The target was 7,8-dihydroneopterin aldolase from Gammaproteobacteria: MEQADIDVVSIEGLTVETIIGVYDWEKEKKQQLVLDIQMSWDNQRAAVTDNIDDALDYALVSERVSAWVAEKPRQLIETVAEGVASLILNEFGVQNVEVRVAKPGAVPNAKTVAVSVRRSVFDSPFG

The starting binder was a nanobody, numbered sequentially: DVQLQASGGGSVQAGGSLRLSCVASQNITIFNSMGWYRQVPGSQRERVALIAGWQPMYAGSVEGRFTISRDNAKNSIYLQMNNLKPEDSAVYYCRAVSGDEYWGQGTQVTVSS

The two are predicted to dock like this:
């Protein structure tokens, strides 16, 4: 399979407060998740035209992701990572996405614990 | 609010070509993504081709044979389908997304051996 040579748009350190975790005490207060997102997008057209309509709207991506993560409780950061990847692929039509979801403070003596997923739009289920 | 009208389906022999059209009731620059999907009875709807901004993307089974394009002046996207195969037979739907998703009605494509 020939790999497309395409640029990346990155959102780094997107911070969202949400109910996350399996334990009863976690269901009583919001915890902070930190997301890093990389999206395949050909940036050359926007760079040539200097026209916002040709660019990936990373502000809207950030807004939609933040809202989705905060909308309801979830137990696993794996579920959050998968759901965010699916949202981006289905709503923005990027070809490939990598989503890293970090839960700082989840393990004493660790700076953070994180799950990363890599997904492609045509290899993912359409719902 | 937003309406999508798909057309251009029909019957062709294997190796033939068809061009699907999807016309939106509003300016298509408001959509994050538009695309074509297809469904055979008893199966889930599958992605065929997407266009996000001006970046076309294709399912592996159609790459090199199908071309998606957009025409902002006509509020339309198109799917040029060349070298059609019997397995391309399906109902084809257009989809547009701008937060909410919108679907056109299906147009039947039938490819005979």
């Amino acid at each position: 399979m020939e790999q497309a040579d395409i640029d990346v748009v990155s959102i780094e350190g997107l911070t969202v407060e949400t109910i996350i975790g399996v334990y009863d005490w976690e269901k009583e207060k919001k915890q902070q998740l930190v997301l890093d997102i990389q999206m395949s997008w050909d940036n050359q057209r926007a760079a040539v035209t200097d026209n916002i309509d040709d660019a990936l709207d990373y502000a809207l991506v950030s807004e939609r992701v933040s809202a989705w993560v905060a909308e309801k409780p979830r137990q696993l950061i794996e579920t959050v990572a998968e759901g965010v990847a699916s949202l981006i692929l289905n709503e923005f039509g990027v070809q490939n996405v990598e989503v890293r979801v970090a839960k700082p403070g989840a393990v004493p003596n660790a700076k953070t614990v994180a799950v990363s997923v890599r997904r492609s739009v045509f290899d993912s289920p359409f719902g | 609010d937003v309406q999508l009208q798909a057309s251009g389906g029909g019957s062709v022999q294997a190796g033939g070509s068809l061009r699907l059209s999807c016309v939106a009731s509003q300016n298509i620059t408001i959509f994050n993504s538009m695309g074509w999907y297809r469904q055979v009875p008893g199966s889930q709807r599958e992605r065929v081709a997407l266009i996000a901004g001006w970046q076309p993307m294709y399912a592996g089974s159609v790459e090199g044979r199908f071309t998606i394009s957009r025409d902002n002046a006509k509020n339309s996207i198109y799917l040029q389908m060349n070298n059609l195969k019997p397995e391309d037979s399906a109902v084809y739907y257009c989809r547009a997304v701008s937060g909410d998703e919108y679907w056109g009605q299906g147009t039947q494509v039938t490819v005979s051996s």

All structures and outcomes below were inferred from computational predictions, not measured.

## Variant 1

Y58W, R95W and V97L together were computed to be highly unfavorable. Binder Arg95 had hydrogen-bonded to the backbone of target Asn90 and rested against Phe126, while binder Val97 met target Glu91. The variant could not be placed reliably. Tryptophan may have been unable to reproduce arginine's hydrogen bond, but no substitution was isolated.

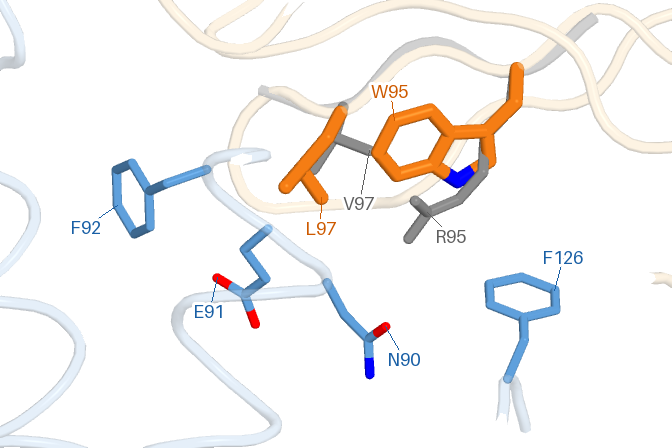
V97L and R95W overlaid on the earlier pose near target Asn90, Glu91 and Phe126, with old side chains gray, new ones orange and target residues blue. In every panel, a dashed line is a polar contact in that particular model; the text counts only contacts that most of the models share.

## Variant 2

With G53K and G99V, predicted binding was stronger, and this variant became the incumbent. Both glycines had only grazed the target. In CDR2, Lys53 lay against target Trp41 and hydrogen-bonded to the Ala55 backbone; in CDR3, Val99 reached target Arg64. The added side chains plausibly filled space that glycine left empty.

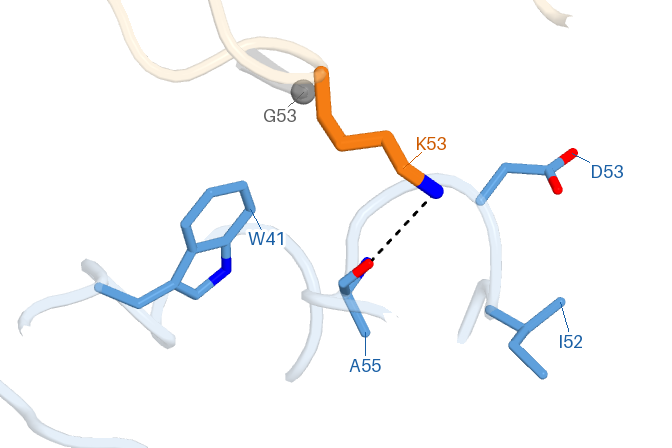
G53K beside target Trp41 and Ala55.

## Variant 3

S33V and Y58V were expected to enhance affinity and were carried forward. Binder Ser33 had merely brushed target Phe92 and Gly93, whereas valine packed against both, probably suiting this nonpolar patch. Binder position 58 remained marginal, and a few contacts disappeared, including that of Val99 with target Arg64.

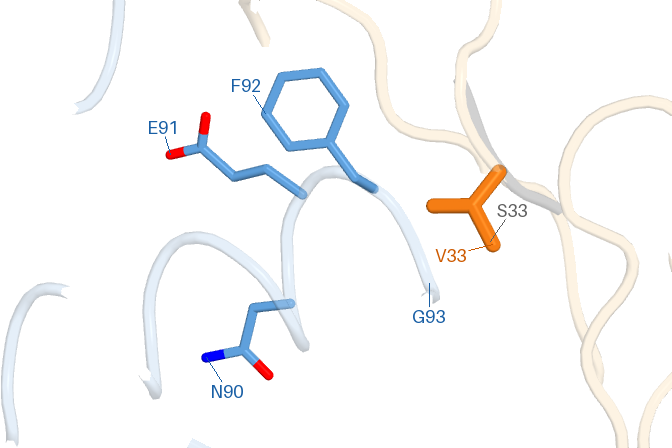
S33V beside target Phe92 and Gly93.

## Variant 4

N32P, L50F and R95I made predicted binding much weaker. Proline, which cannot donate a hydrogen bond, lost the one from binder Asn32 to the target's Glu91 backbone. Binder Phe50 gave up leucine's contacts with target Val121 and Phe122, and binder Ile95 kept neither of arginine's interactions. Any of these losses could have contributed.

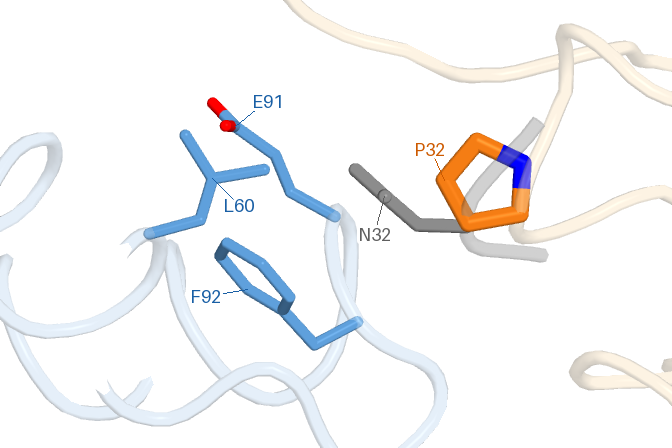
N32P near target Glu91 and Phe92.

## Variant 5

The variant with N32D, L50I and V97L was expected to be a weaker binder. Its Asp32 still touched target Phe92 but lacked the bond to Glu91. Its Ile50 exchanged target Phe122 for Gly93, suggesting that side-chain branching mattered here. Binder Leu97 preserved valine's contact with target Glu91.

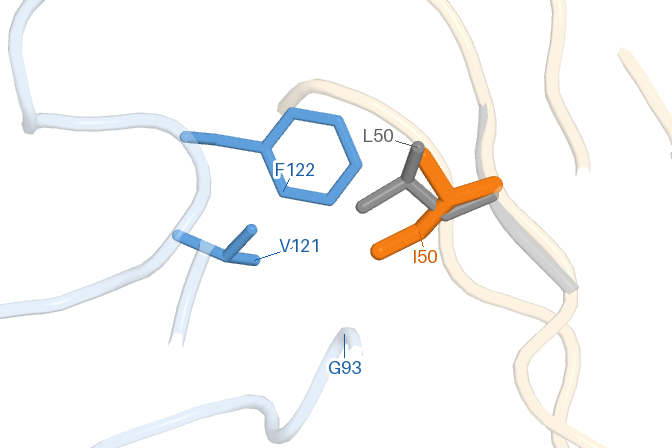
L50I among target Gly93, Val121 and Phe122.

## Variant 6

Combining K53V, A59V and R95T was expected to reduce affinity sharply, and no reliable pose emerged. Binder Lys53 and Arg95 had both hydrogen-bonded to the target backbone, which short, branched replacements probably could not reach. Valine also added bulk where binder Ala59 had met target Phe122.

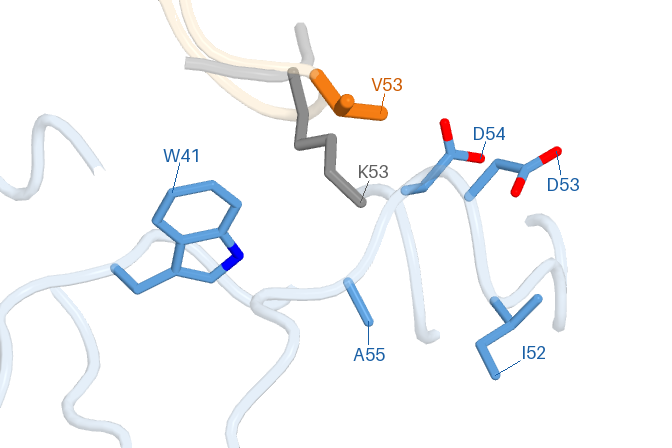
K53V superimposed on the earlier pose, near target Trp41 and Ala55.

## Variant 7

V33I with M57P was computed to be strongly unfavorable. Binder Ile33 retained target Gly93 but lost Phe92. Proline abandoned methionine's contacts with target Gln95 and Phe122, and binder Arg47 and Leu50 also lost that phenylalanine. Proline's constrained backbone may have disturbed CDR2.

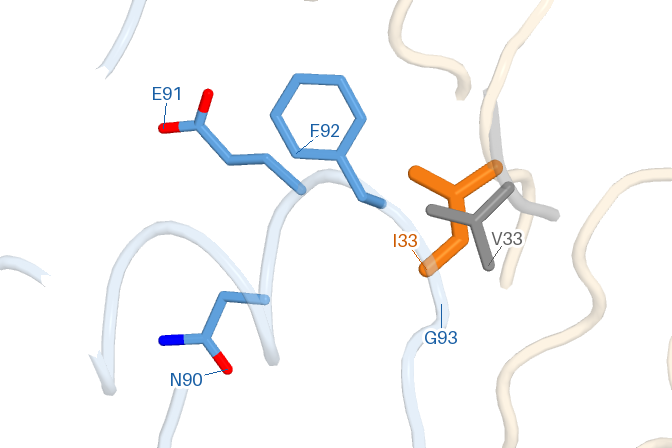
V33I beside target Phe92 and Gly93.

## Variant 8

After V33T and A52Y, predicted binding was far weaker. Yet binder Thr33 hydrogen-bonded to the target backbone at Glu91 and Gly93, and binder Tyr52 reached target Leu56, Asp57 and Phe92. Meanwhile, binder Asn32 and Arg95 lost their bonds to the target backbone, so the new contacts may have displaced more valuable ones.

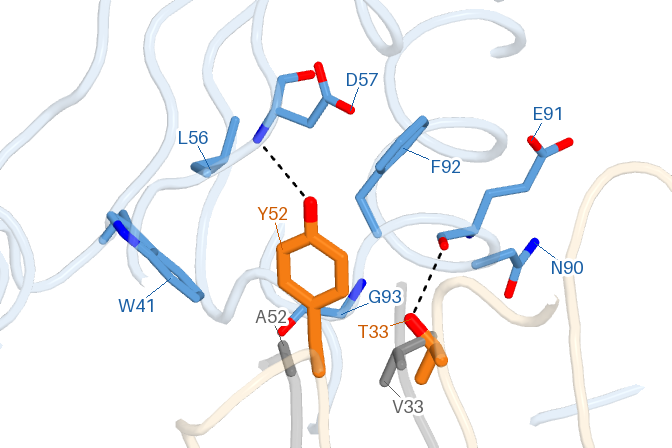
A52Y and V33T with target Trp41, Leu56, Asp57, Glu91 and Gly93.

## Variant 9

N32A and V58I were expected to reduce affinity. Binder Ala32 stayed against target Phe92 but had no amide to bond with the Glu91 backbone. Since binder position 58 hardly touched the target either way, the change at 32 seemed the likelier cause.

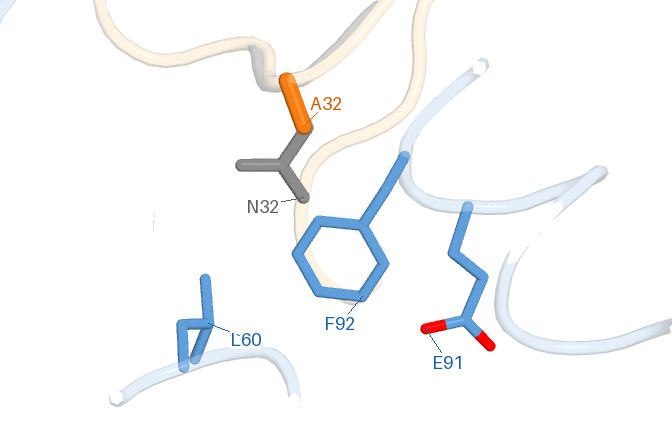
N32A near target Leu60, Glu91 and Phe92.

## Variant 10

The combination of N32Y, W54Y and M57V was computed to be very unfavorable. Binder Tyr32 gained target Leu56 and Asp57, while the other two positions kept their partners. Losses appeared elsewhere: binder Tyr37, Arg47 and Leu50 parted from target Phe126, Ser124 and Phe122, respectively, suggesting a poorer fit along the target's C-terminal segment.

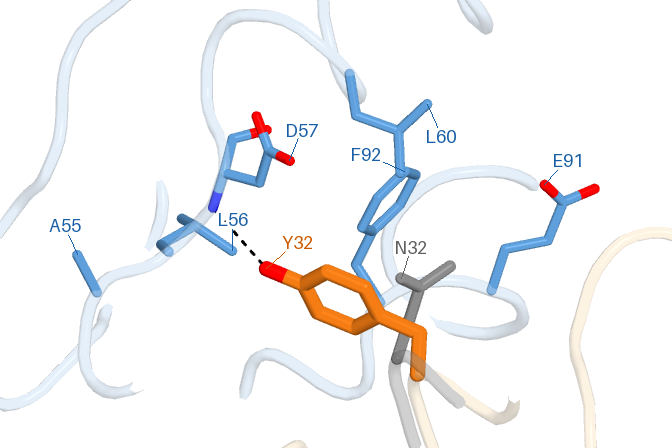
N32Y with target Leu56, Asp57 and Phe92.

## Variant 11

A59L and R95Y gave weaker predicted binding. Binder Leu59 still met target Phe122, but binder Tyr95 only skimmed target Asn90, losing both the hydrogen bond and the Phe126 contact. A rigid ring apparently could not stand in for arginine's flexible stem and polar tip.

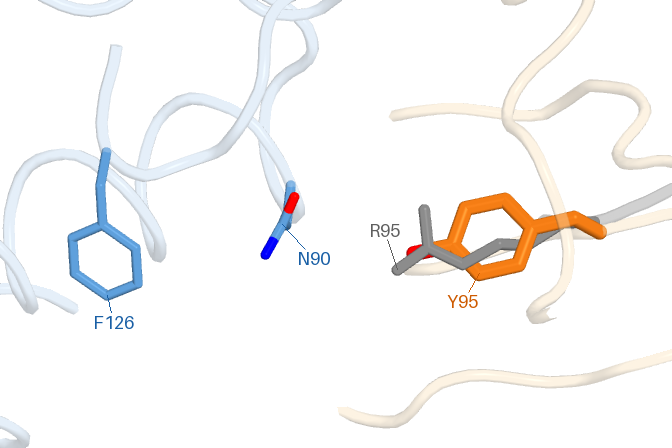
R95Y near target Asn90 and Phe126.

## Variant 12

With N32Y and V97I, the nanobody was expected to be a weaker binder. Its Tyr32 again bonded to the target backbone at Asp57 instead of Glu91. Its Ile97 moved from target Glu91 to Asn90, while binder Arg95 switched from that asparagine's backbone to its side chain, possibly a poorer arrangement.

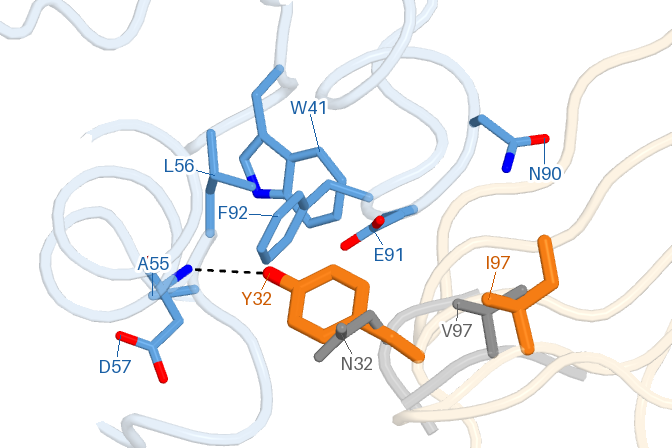
N32Y and V97I with target Asp57, Asn90, Glu91 and Phe92.

## Variant 13

N32D plus M57P was expected to reduce affinity greatly. With no dependable pose, new contacts could not be assessed. Binder Met57 had lain against target Gln95 and Phe122, and its replacement by proline, shared with variant 7, was the stronger suspect.

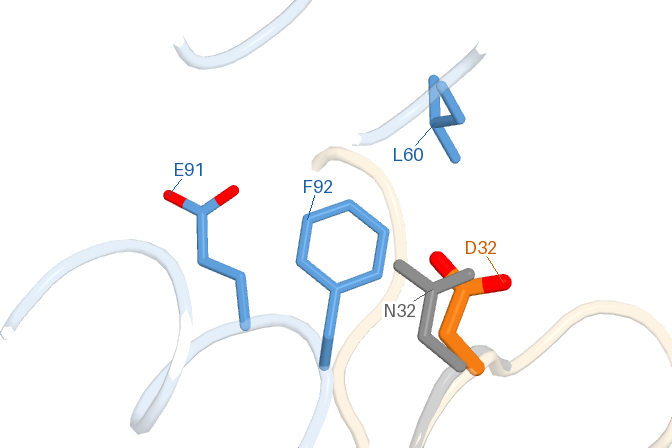
N32D overlaid on the earlier pose, near target Glu91 and Phe92.

## Variant 14

W54Y and Q55N left predicted binding essentially unchanged, so the incumbent stayed. Binder Tyr54 kept target Arg45 and added target Asp54. The shorter binder Asn55 retained target Trp41 but lost glutamine's packing and backbone hydrogen bond with Asp42. Gain and loss may have cancelled.

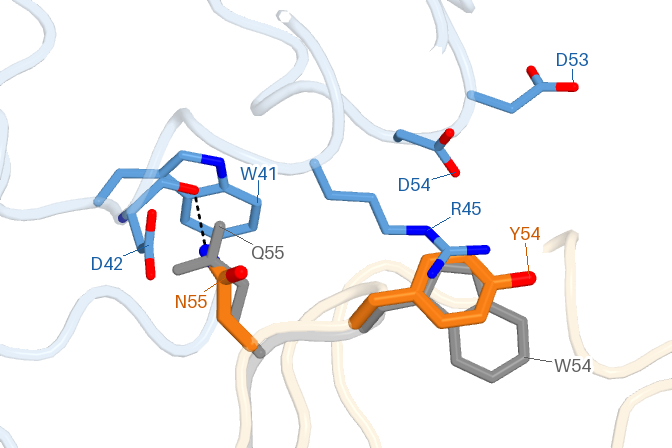
Q55N and W54Y with target Trp41, Asp42, Arg45 and Asp54.

## Variant 15

W54Y and Q55N, now joined by M57V, were computed to be highly unfavorable. Comparison with variant 14 isolated M57V as the cause in this background. Valine still touched target Gln95 and Phe122, but binder Leu50 lost target Phe122, as in variant 10. Methionine's long, unbranched chain may have supported the neighboring packing.

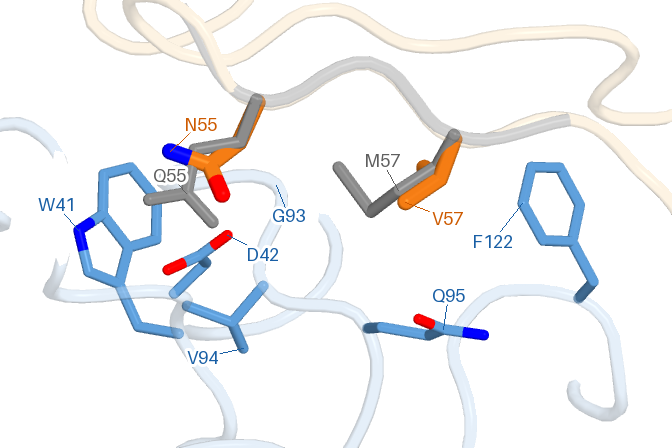
M57V and Q55N with target Trp41, Asp42, Gln95 and Phe122.

## Variant 16

For V33P with A52L, predicted binding was much weaker, and the complex could not be modelled with confidence. Binder Val33 and Ala52 had both sat against target Gly93. Leucine may have crowded this close approach, or proline may have distorted CDR1.

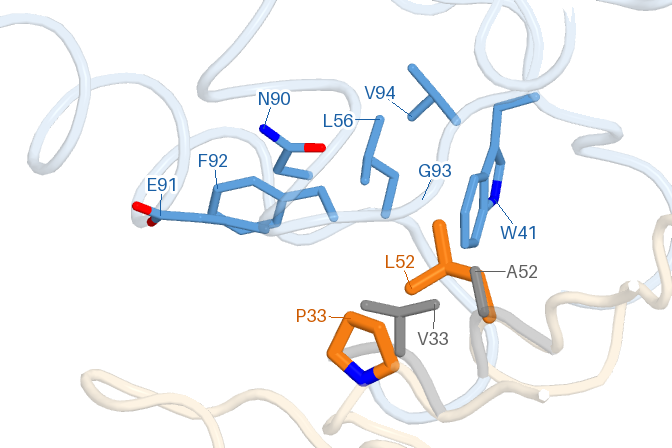
A52L and V33P superimposed on the earlier pose, near target Trp41, Phe92 and Gly93.

## Variant 17

N32D, W54H and S98K were expected to enhance affinity, making this the incumbent. Binder His54 kept target Arg45 and hydrogen-bonded to target Asp54, while binder Val99 gained target Leu60 and Arg64. Binder Asp32 lost the bond to target Glu91 and sat near the like-charged Asp57. Binder Lys98, just brushing that aspartate, may have eased the repulsion, though individual contributions were not separated.

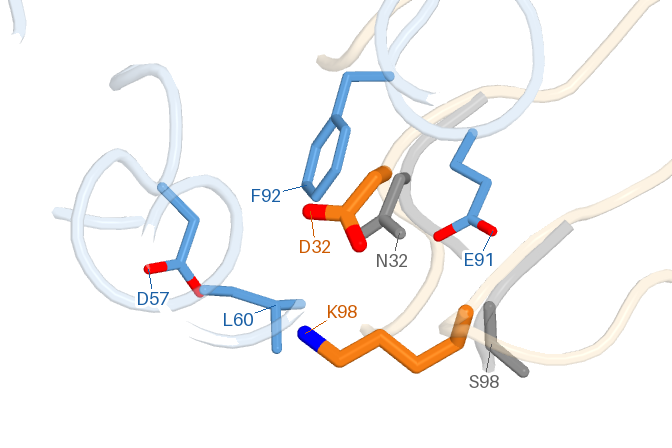
N32D and S98K with target Asp57, Leu60, Glu91 and Phe92.

## What the predictions favor

Variant 17 was the best design overall, with far stronger predicted binding than the start. It carried N32D, S33V, G53K, W54H, Y58V, S98K and G99V: DVQLQASGGGSVQAGGSLRLSCVASQNITIFDVMGWYRQVPGSQRERVALIAKHQPMVAGSVEGRFTISRDNAKNSIYLQMNNLKPEDSAVYYCRAVKVDEYWGQGTQVTVSS

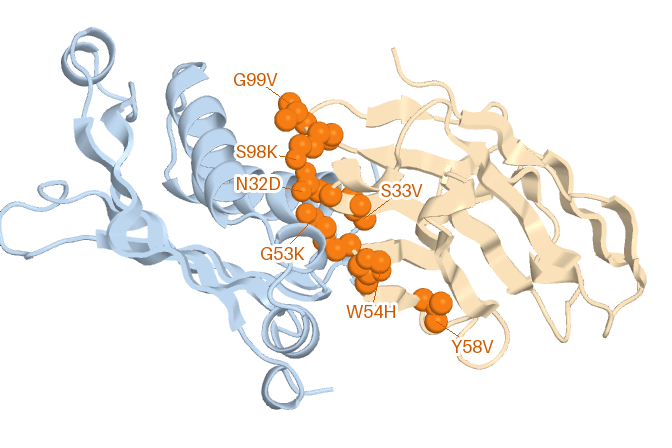
The final complex, with the target pale blue, the binder pale orange and side chains differing from the start as orange spheres.

The predictions favor close packing around the target's hydrophobic C-terminal segment: binder Leu50, Met57 and Ala59 against target Phe122, and binder Tyr37, Arg95 and Trp103 against target Phe126. Arginine suits binder positions 47 and 95, where it combines packing with hydrogen bonds to the target backbone.

Around target Trp41, Phe92 and Gly93, they favor valine at binder position 33, a small residue at 52 and lysine's long chain at 53. Also favored, though only tested in combinations, are a hydrogen-bonding ring at binder position 54 and a compact hydrophobic residue at 99.

The clearest substitution to avoid is M57V. Every variant that replaced binder Arg95 or Leu50, enlarged Ala52, or introduced proline at 32, 33 or 57 also had weaker predicted binding, although each carried other changes. The predictions favor adding contacts while leaving these central ones in place.